Editing a nanobody against a putative DsbA family isomerase

The target is a putative DsbA family dithiol-disulfide isomerase from Pseudomonadota.

Target sequence: MLQIDFYTEISCPWCIIGHHRLDKVLAERFPDLDVDIRQHPVLLLPDAPTEGLYIPDLLRARYGVTDPKASFARPEAEARASGLDLDLSRQLWTYRTQAAHGLILAARARGTQHRLAVAITDAHFLEARNISDADILADIAVSHGFEREEARAIALDREQHRLVEQEAARSTVAGVRSVPHFVFGGRIAINGGRSEDEIALAIRDAARAST

Starting nanobody, numbered sequentially rather than by an antibody scheme: EVQLVESGGGLVQPGGSLRLSCAASGRTYNIKIMAWYRQAPGKGRELVAGIISSRVTVYADSVKGRFTISRDNAKNTLYLQMNSLRPEDTAVYYCAAFVFDYLTSTPDGFEIYQYWGQGTLVTVSS

The predicted pose of the binder on its target:
């Protein structure tokens, strides 16, 4: 069993690419490898308002960017190269992610953590859903080992949000430099929008050492 | 473009207390996480404590119950209250700030930039 520690933020475009590429490489190149994928939160905008932030306004106000499409082109091209049809203009809002990550943390005990993280990330980018909304999160979570009202309660639980913030801070102060960030077998680290070949090489090296 | 200046280090007897301060200046509105690290002679730099949004904290096991991290956002100042000091707490203490660059769309993803102070020496000895 190969442990994969995967550090992501739901609202990060490179993280949906990372999820897609990791799953694709595992399915196509390592179909017989047993893996344990652990999801670790990173929070880019922990203080975002409850109604979210409009990305074009955020880019203009903080970075002086007046053409958001230029910022989307590279992640969209990288996604297409791996067979993911990503249109970042479909979701122009970014939201707080403590509730979503809180459910992902709770999904560890249910054995559905990675699948839930993928489902919530897809809902955000591909379906333009408000993944800070407890009812939307509960609707997703019922397919991933939760009772609907249980998931809704976890999404609203302030103590679970605080746990998420604490775990995210631990990752950053421990040395996570970017998202997405991968650690294979506890020792081989790669980060960013790495190619399918780079991910495959890291998995192979980590699996060889664990035999 | 964040500058960090530590103060409050010094010589203290075992069992004593010190309060470290770290003044942040520059583009401080982008700071998401602040932390204290320390480096003893001949050792690597290690985390002491971190804080996010002035309310969520993490601590190294070796300092839990003795050290308290806090942040005054109005003054852009990070603090470390160190109580029950031991000789093994002797180190240079560094303030760090972590800033996310939301604009960078690179193969490396969203970068977390780090800013460091120059350090303040804490010596715990008789």
């Amino acid at each position: 069993m190969l442990q994969i520690d995967f550090y992501t933020e739901i609202s990060c475009p490179w993280c949906i690419i990372g999820h897609h590429r990791l799953d694709k490489v595992l399915a196509e190149r390592f179909p017989d490898l047993d893996v344990d994928i652990r999801q670790h939160p990173v929070l880019l905008l922990p203080d975002a308002p409850t109604e979210g932030l409009y990305i074009p306004d955020l880019l203009r106000a903080r970075y002086g960017v007046t053409d958001p499409k230029a910022s989307f082109a590279r992640p969209e091209a990288e996604a297409r190269a791996s067979g993911l049809d990503l249109d970042l203009s479909r979701q122009l809002w970014t939201y707080r992610t403590q509730a979503a990550h809180g459910l992902i943390l709770a999904a560890r005990a249910r054995g559905t953590q990675h699948r839930l993280a993928v489902a919530i990330t897809d809902a955000h980018f591909l379906e333009a859903r408000n993944i800070s909304d407890a009812d939307i999160l509960a609707d997703i979570a019922v397919s991933h080992g939760f009772e609907r009202e249980e998931a809704r309660a976890i999404a609203l639980d302030r103590e679970q949000h605080r746990l998420v913030e604490q775990e995210a801070a631990r990752s950053t102060v421990a040395g996570v430099r970017s998202v997405p960030h991968f650690v294979f077998g506890g020792r081989i680290a790669i980060n960013g929008g790495r190619s399918e070949d780079e991910i495959a090489l890291a998995i192979r090296d980590a699996a060889r050492a664990s035999t | 473009e964040v500058q960090l200046v530590e103060s409050g280090g010094g010589l203290v007897q075992p069992g004593g207390s010190l309060r470290l301060s770290c003044a942040a200046s520059g583009r401080t509105y982008n700071i998401k996480i602040m932390a204290w690290y320390r480096q003893a002679p001949g050792k690597g730099r290690e985390l002491v404590a971190g804080i996010i949004s002035s309310r969520v904290t993490v601590y190294a096991d070796s300092v839990k119950g003795r050290f308290t991290i806090s942040r005054d956002n109005a003054k852009n100042t990070l603090y470390l209250q160190m109580n029950s000091l031991r000789p093994e707490d002797t180190a240079v203490y560094y303030c760090a700030a972590f800033v996310f660059d939301y604009l960078t769309s690179t193969p490396d993803g969203f970068e977390i930039y780090q800013y460091w102070g120059q350090g303040t020496l804490v010596t715990v000895s008789s």

Every structure and effect on binding described here is computed, not measured.

Q: What does V58T, in the binder's CDR2, do to the starting sequence?

A: Predicted binding is reduced. V58 rests against target R170, whereas the edited binder cannot be placed reliably. Threonine is similar in size but trades a methyl for a hydroxyl, so this site probably prefers a nonpolar surface. The starting nanobody remains the parent sequence.

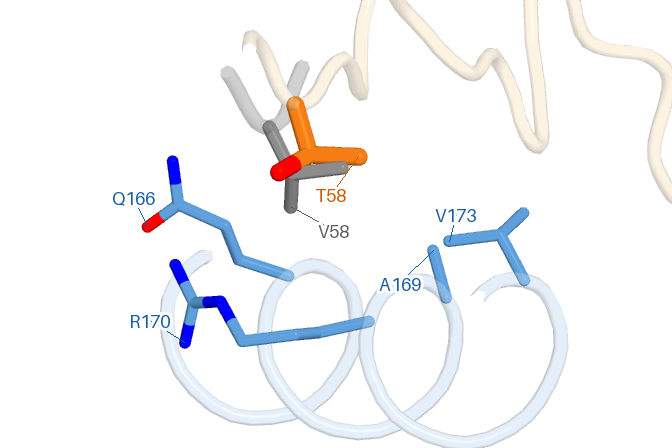
V58T near target Q166, A169, R170 and V173, with the old side chain gray, the new one orange and target residues blue. Each close-up shows one of several predicted models, with close polar atoms joined by dashes; a bond that most other predictions lack is treated as absent in the text.

Q: How does D108T, in CDR3, fare?

A: This design is a poorer predicted binder and is dropped. D108 only grazes target S178, V179 and N191 to G193, and with threonine the binding arrangement becomes uncertain. Such faint contacts do not explain the loss.

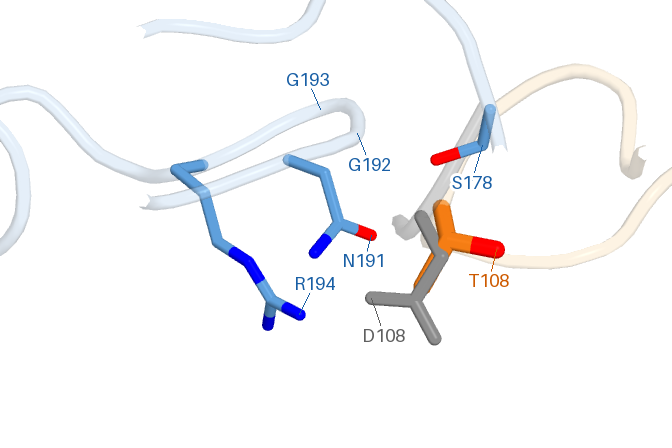
D108T beside target S178 and N191 to R194.

Q: What happens with I112Q, further along CDR3?

A: Predicted affinity is lower, so I112 stays. It lies against target T172, R177 and S178, and its backbone hydrogen-bonds to that of R177. Glutamine yields no dependable model of the complex, perhaps because a flexible, polar side chain supports this pairing less well.

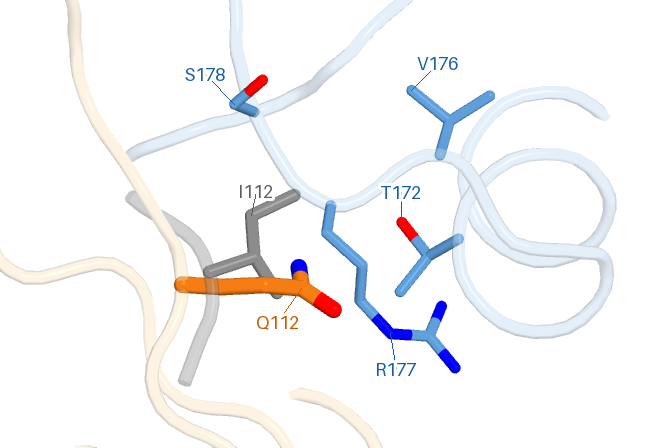
I112Q among target T172, V176, R177 and S178.

Q: What about D108H?

A: Predicted binding is essentially unchanged, and the parent sequence keeps D108. In place of aspartate's glancing contacts, histidine sits against target G192 and forms a hydrogen bond with G193, backbone to backbone. The negative charge seems dispensable here, so threonine's trouble may lie in its branching close to the backbone.

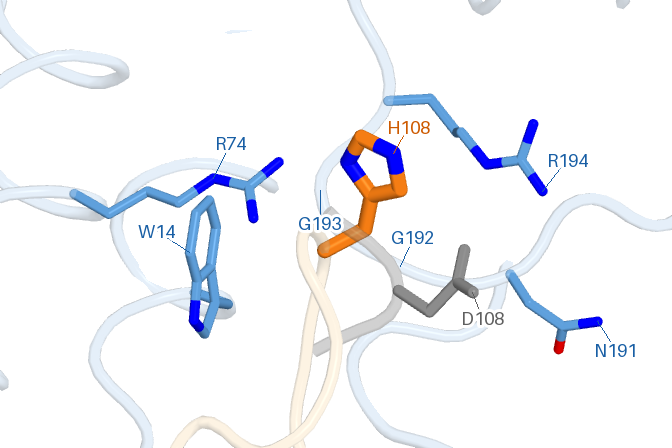
D108H with target W14, R74 and N191 to R194.

Q: How does the CDR3 edit L103M compare?

A: Predicted affinity is about the same. Leucine leans on target Y63, which methionine only brushes, and binder R55 loses its salt bridge to target E165. Neither contact appears decisive in this setting. The edit is not kept.

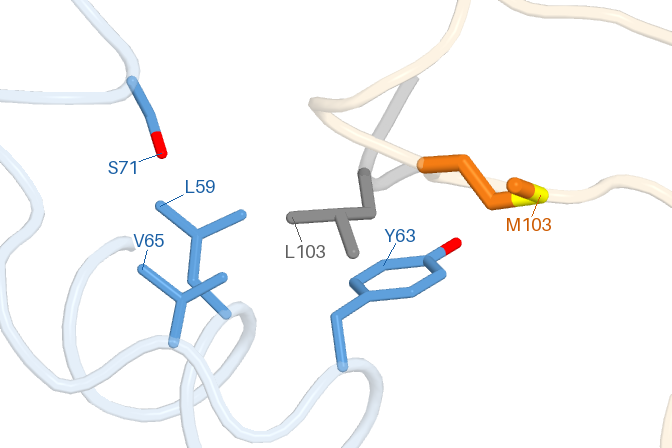
L103M near target L59, Y63, V65 and S71.

Q: What does D108P/F110S do in CDR3?

A: It gives a poorer predicted binder, with no trustworthy placement, and is discarded. D108 touches the target lightly, but F110 nestles among target C12, P13, W14 and L44 while pairing its backbone with V179. Serine cannot cover that hydrophobic patch, which is a plausible cause, although proline could also distort the loop. The two effects cannot be separated.

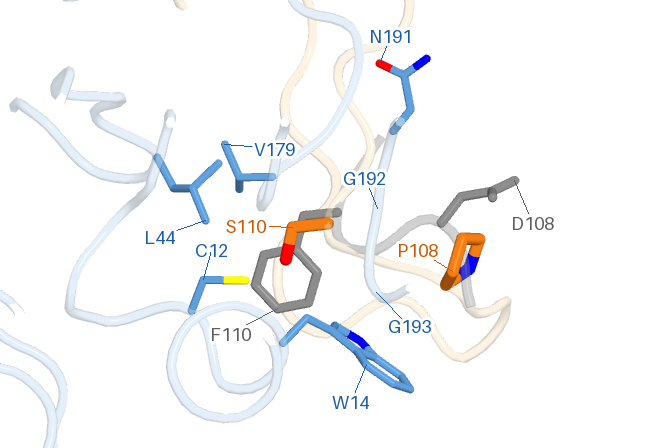
D108P/F110S with target C12, W14, L44, V179 and N191 to G193.

Q: What is the effect of I33W in CDR1?

A: Predicted binding is reduced, and I33 is retained. Isoleucine fits against A169 and T172 on a target helix. The tryptophan design has no clear docking position, suggesting that its large ring may not fit against this helix.

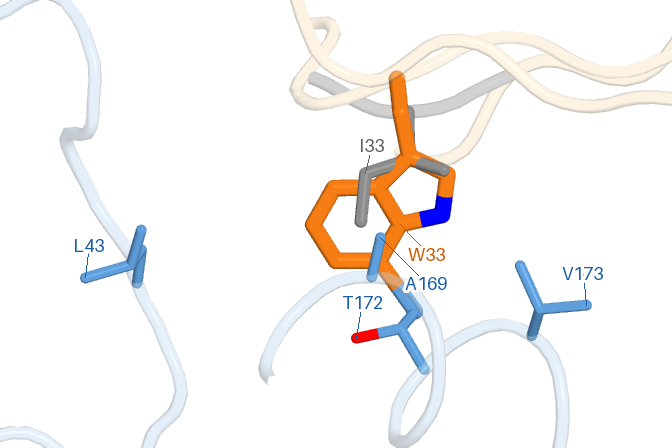
I33W facing target L43, A169, T172 and V173.

Q: And Y102G, in CDR3?

A: Predicted affinity is lower, so the parent sequence stands. Y102 contacts target L44, L45, L58 and Y63, with a backbone hydrogen bond to Y63. With glycine, the complex is not modelled reliably. Removing the ring probably leaves a hydrophobic surface uncovered and loosens the loop.

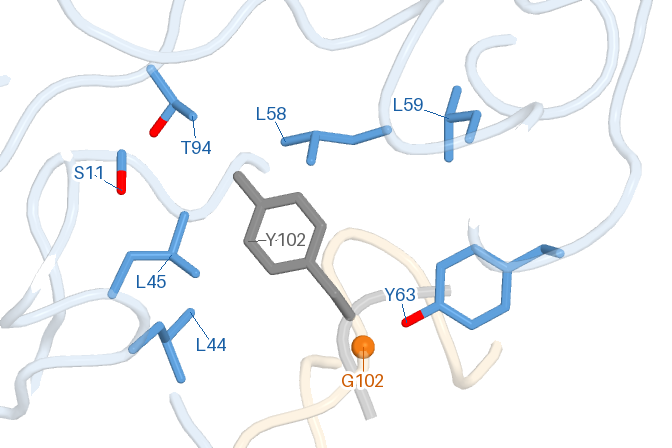
Y102G amid target L44, L45, L58, Y63 and T94.

Q: What comes of T104P, in the same loop?

A: This design is a better predicted binder and becomes the parent sequence. T104 has no consistent partner, and proline just reaches target W14. Elsewhere, binder Q114 loses its hold on target R177, and binder R55 approaches the similarly charged target R162. These shifts do not account for the gain; proline may instead stiffen CDR3 in a suitable shape.

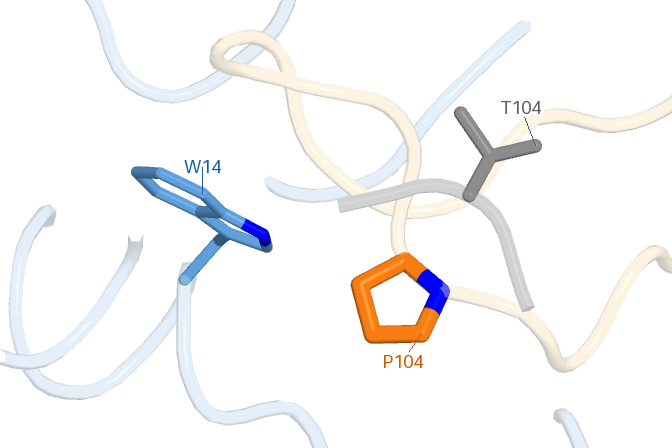
T104P next to target W14.

Q: How does the CDR3 edit E111Q affect this parent sequence?

A: Predicted binding is improved, and E111Q is carried forward with T104P. Both glutamate and glutamine only skim target R177 and S178. Binder Y102 gains contact with target R62, and binder R55 is no longer close to target R162. Less repulsion there may help, but the local contacts offer no clear reason for the improvement.

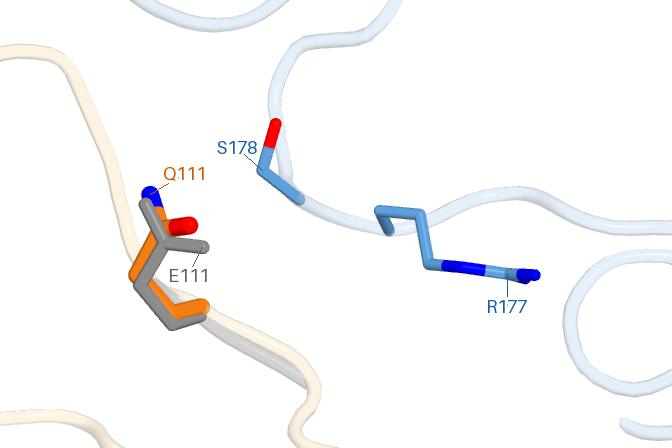
E111Q beside target R177 and S178.

Q: What does P107D, also in CDR3, do?

A: It leaves predicted affinity about level and is not adopted. Proline rests on target R74, while aspartate makes only slight contact despite its opposite charge. Binder Y102 gains a hydrogen bond to target T94, but binder Y29 and Y102 both come away from target R62. These changes may offset one another.

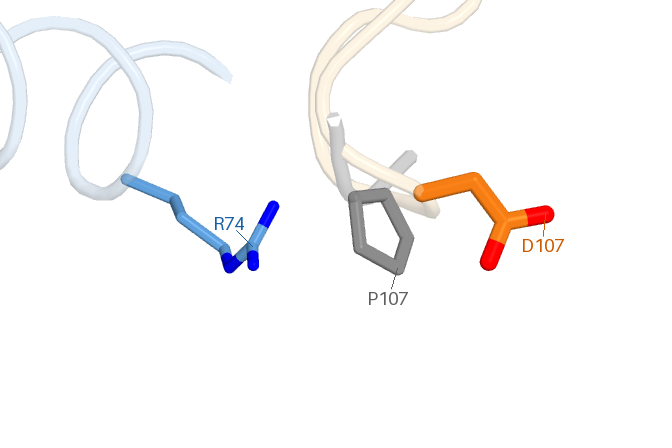
P107D next to target R74.

Q: How does I52M/S105D, spanning CDR2 and CDR3, turn out?

A: Predicted affinity is much higher, and both edits join the parent sequence. I52 contacts target A169, whereas the longer methionine also reaches P46 and E165. D105 stays against target S71 but lacks serine's backbone hydrogen bond to it. Meanwhile, binder K32 gains contact with target P46 and a salt bridge to D47, and binder S54 hydrogen-bonds to target E165. Methionine may fill the space between a target loop and helix, but neither edit is tested alone, so the gain belongs to the pair.

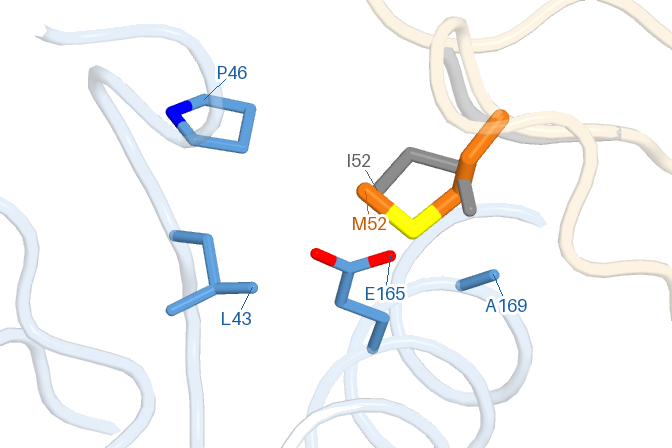
I52M among target L43, P46, E165 and A169.

Q: What follows from S53T in CDR2?

A: Predicted binding is effectively unchanged, and S53 stays. Serine hydrogen-bonds to target D47, which threonine hardly reaches. That bond seems to matter little here, possibly because binder K32 also engages D47.

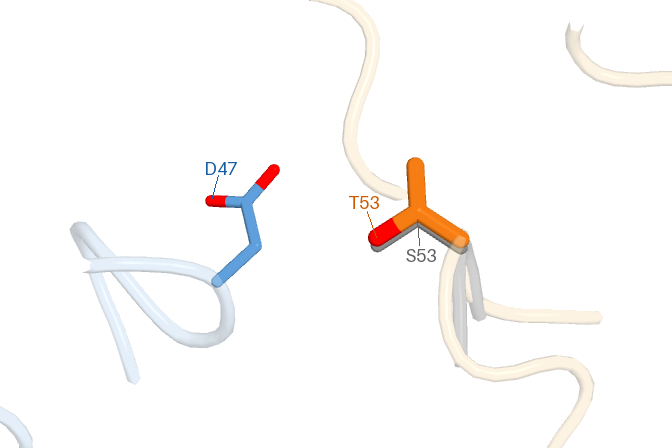
S53T beside target D47.

Q: How does Y102W/P107D, in CDR3, perform?

A: It is a comparable predicted binder and is not kept. Tryptophan preserves tyrosine's contacts with target L44, L45, L58 and Y63, adds I55 and L59, and gives up T94. Position 107 remains marginal, near target R74. Binder P104 loses contact with target F72, and binder D108 loses a salt bridge to target R194. Taken with Y102G, this suggests that position 102 needs bulk and accepts either ring.

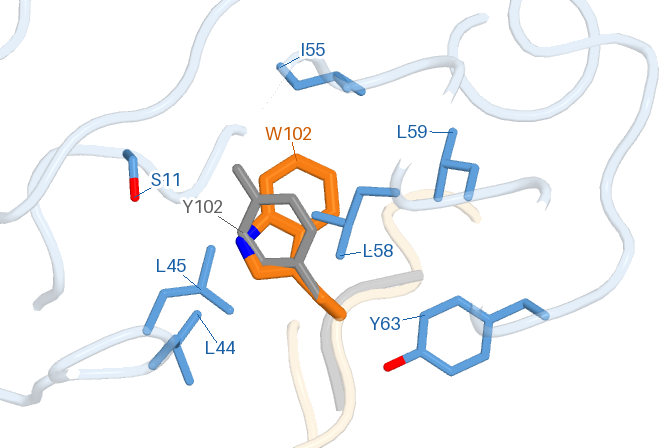
Y102W amid target L44, L45, I55, L58, L59 and Y63.

Q: What is the result of Y29F/K32G in CDR1?

A: Predicted affinity holds about steady, and the parent sequence is retained. Phenylalanine meets target R62 as tyrosine does. Glycine gives up lysine's contact with target P46 and salt bridge to D47, but also removes a positive charge near R62. Binder Y102 gains a hydrogen bond to target S11, and binder P104 reaches target L59, so gains may balance losses.

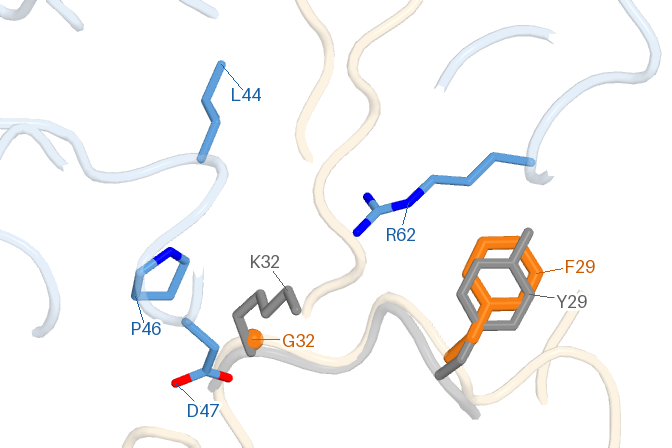
Y29F/K32G with target L44, P46, D47 and R62.

The best design overall is I52M/T104P/S105D/E111Q, a far better predicted binder than the starting nanobody, with a confidently modelled interface.

Final sequence: EVQLVESGGGLVQPGGSLRLSCAASGRTYNIKIMAWYRQAPGKGRELVAGIMSSRVTVYADSVKGRFTISRDNAKNTLYLQMNSLRPEDTAVYYCAAFVFDYLPDTPDGFQIYQYWGQGTLVTVSS

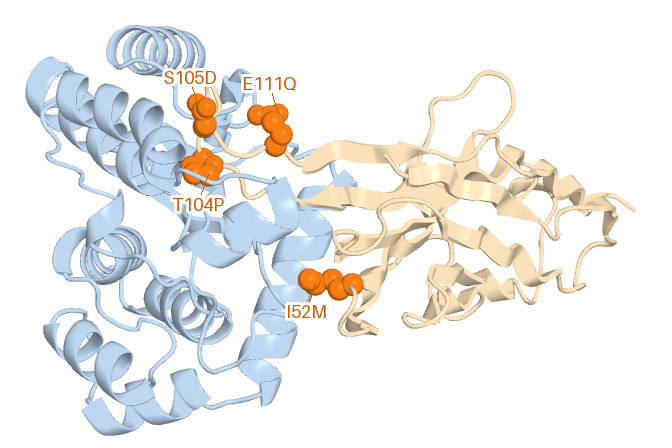
The final complex, with the target pale blue, the binder pale orange and side chains that differ from the start as orange spheres.

Q: What does this target want from a binder?

A: The predictions favor a CDR3 that covers the target's hydrophobic patches: a large aromatic at binder position 102 against target L44, L45, L58 and Y63, and probably F110 against target C12, P13 and W14. Binder F110 and I112 also pair their backbones with target V179 and R177, and position 112 does better with nonpolar isoleucine than with glutamine. Along the target helix around A169, compact hydrophobic side chains are preferred at binder positions 33 and 58.

The predictions also favor proline at binder position 104, neutral glutamine at 111, and M52 together with D105. Positions 29, 32, 53, 103 and 107 tolerate the edits tried, and 108 accepts histidine. The changes to avoid are polar replacements at 58 or 112, tryptophan at 33, glycine at 102, threonine at 108, and the D108P/F110S pair.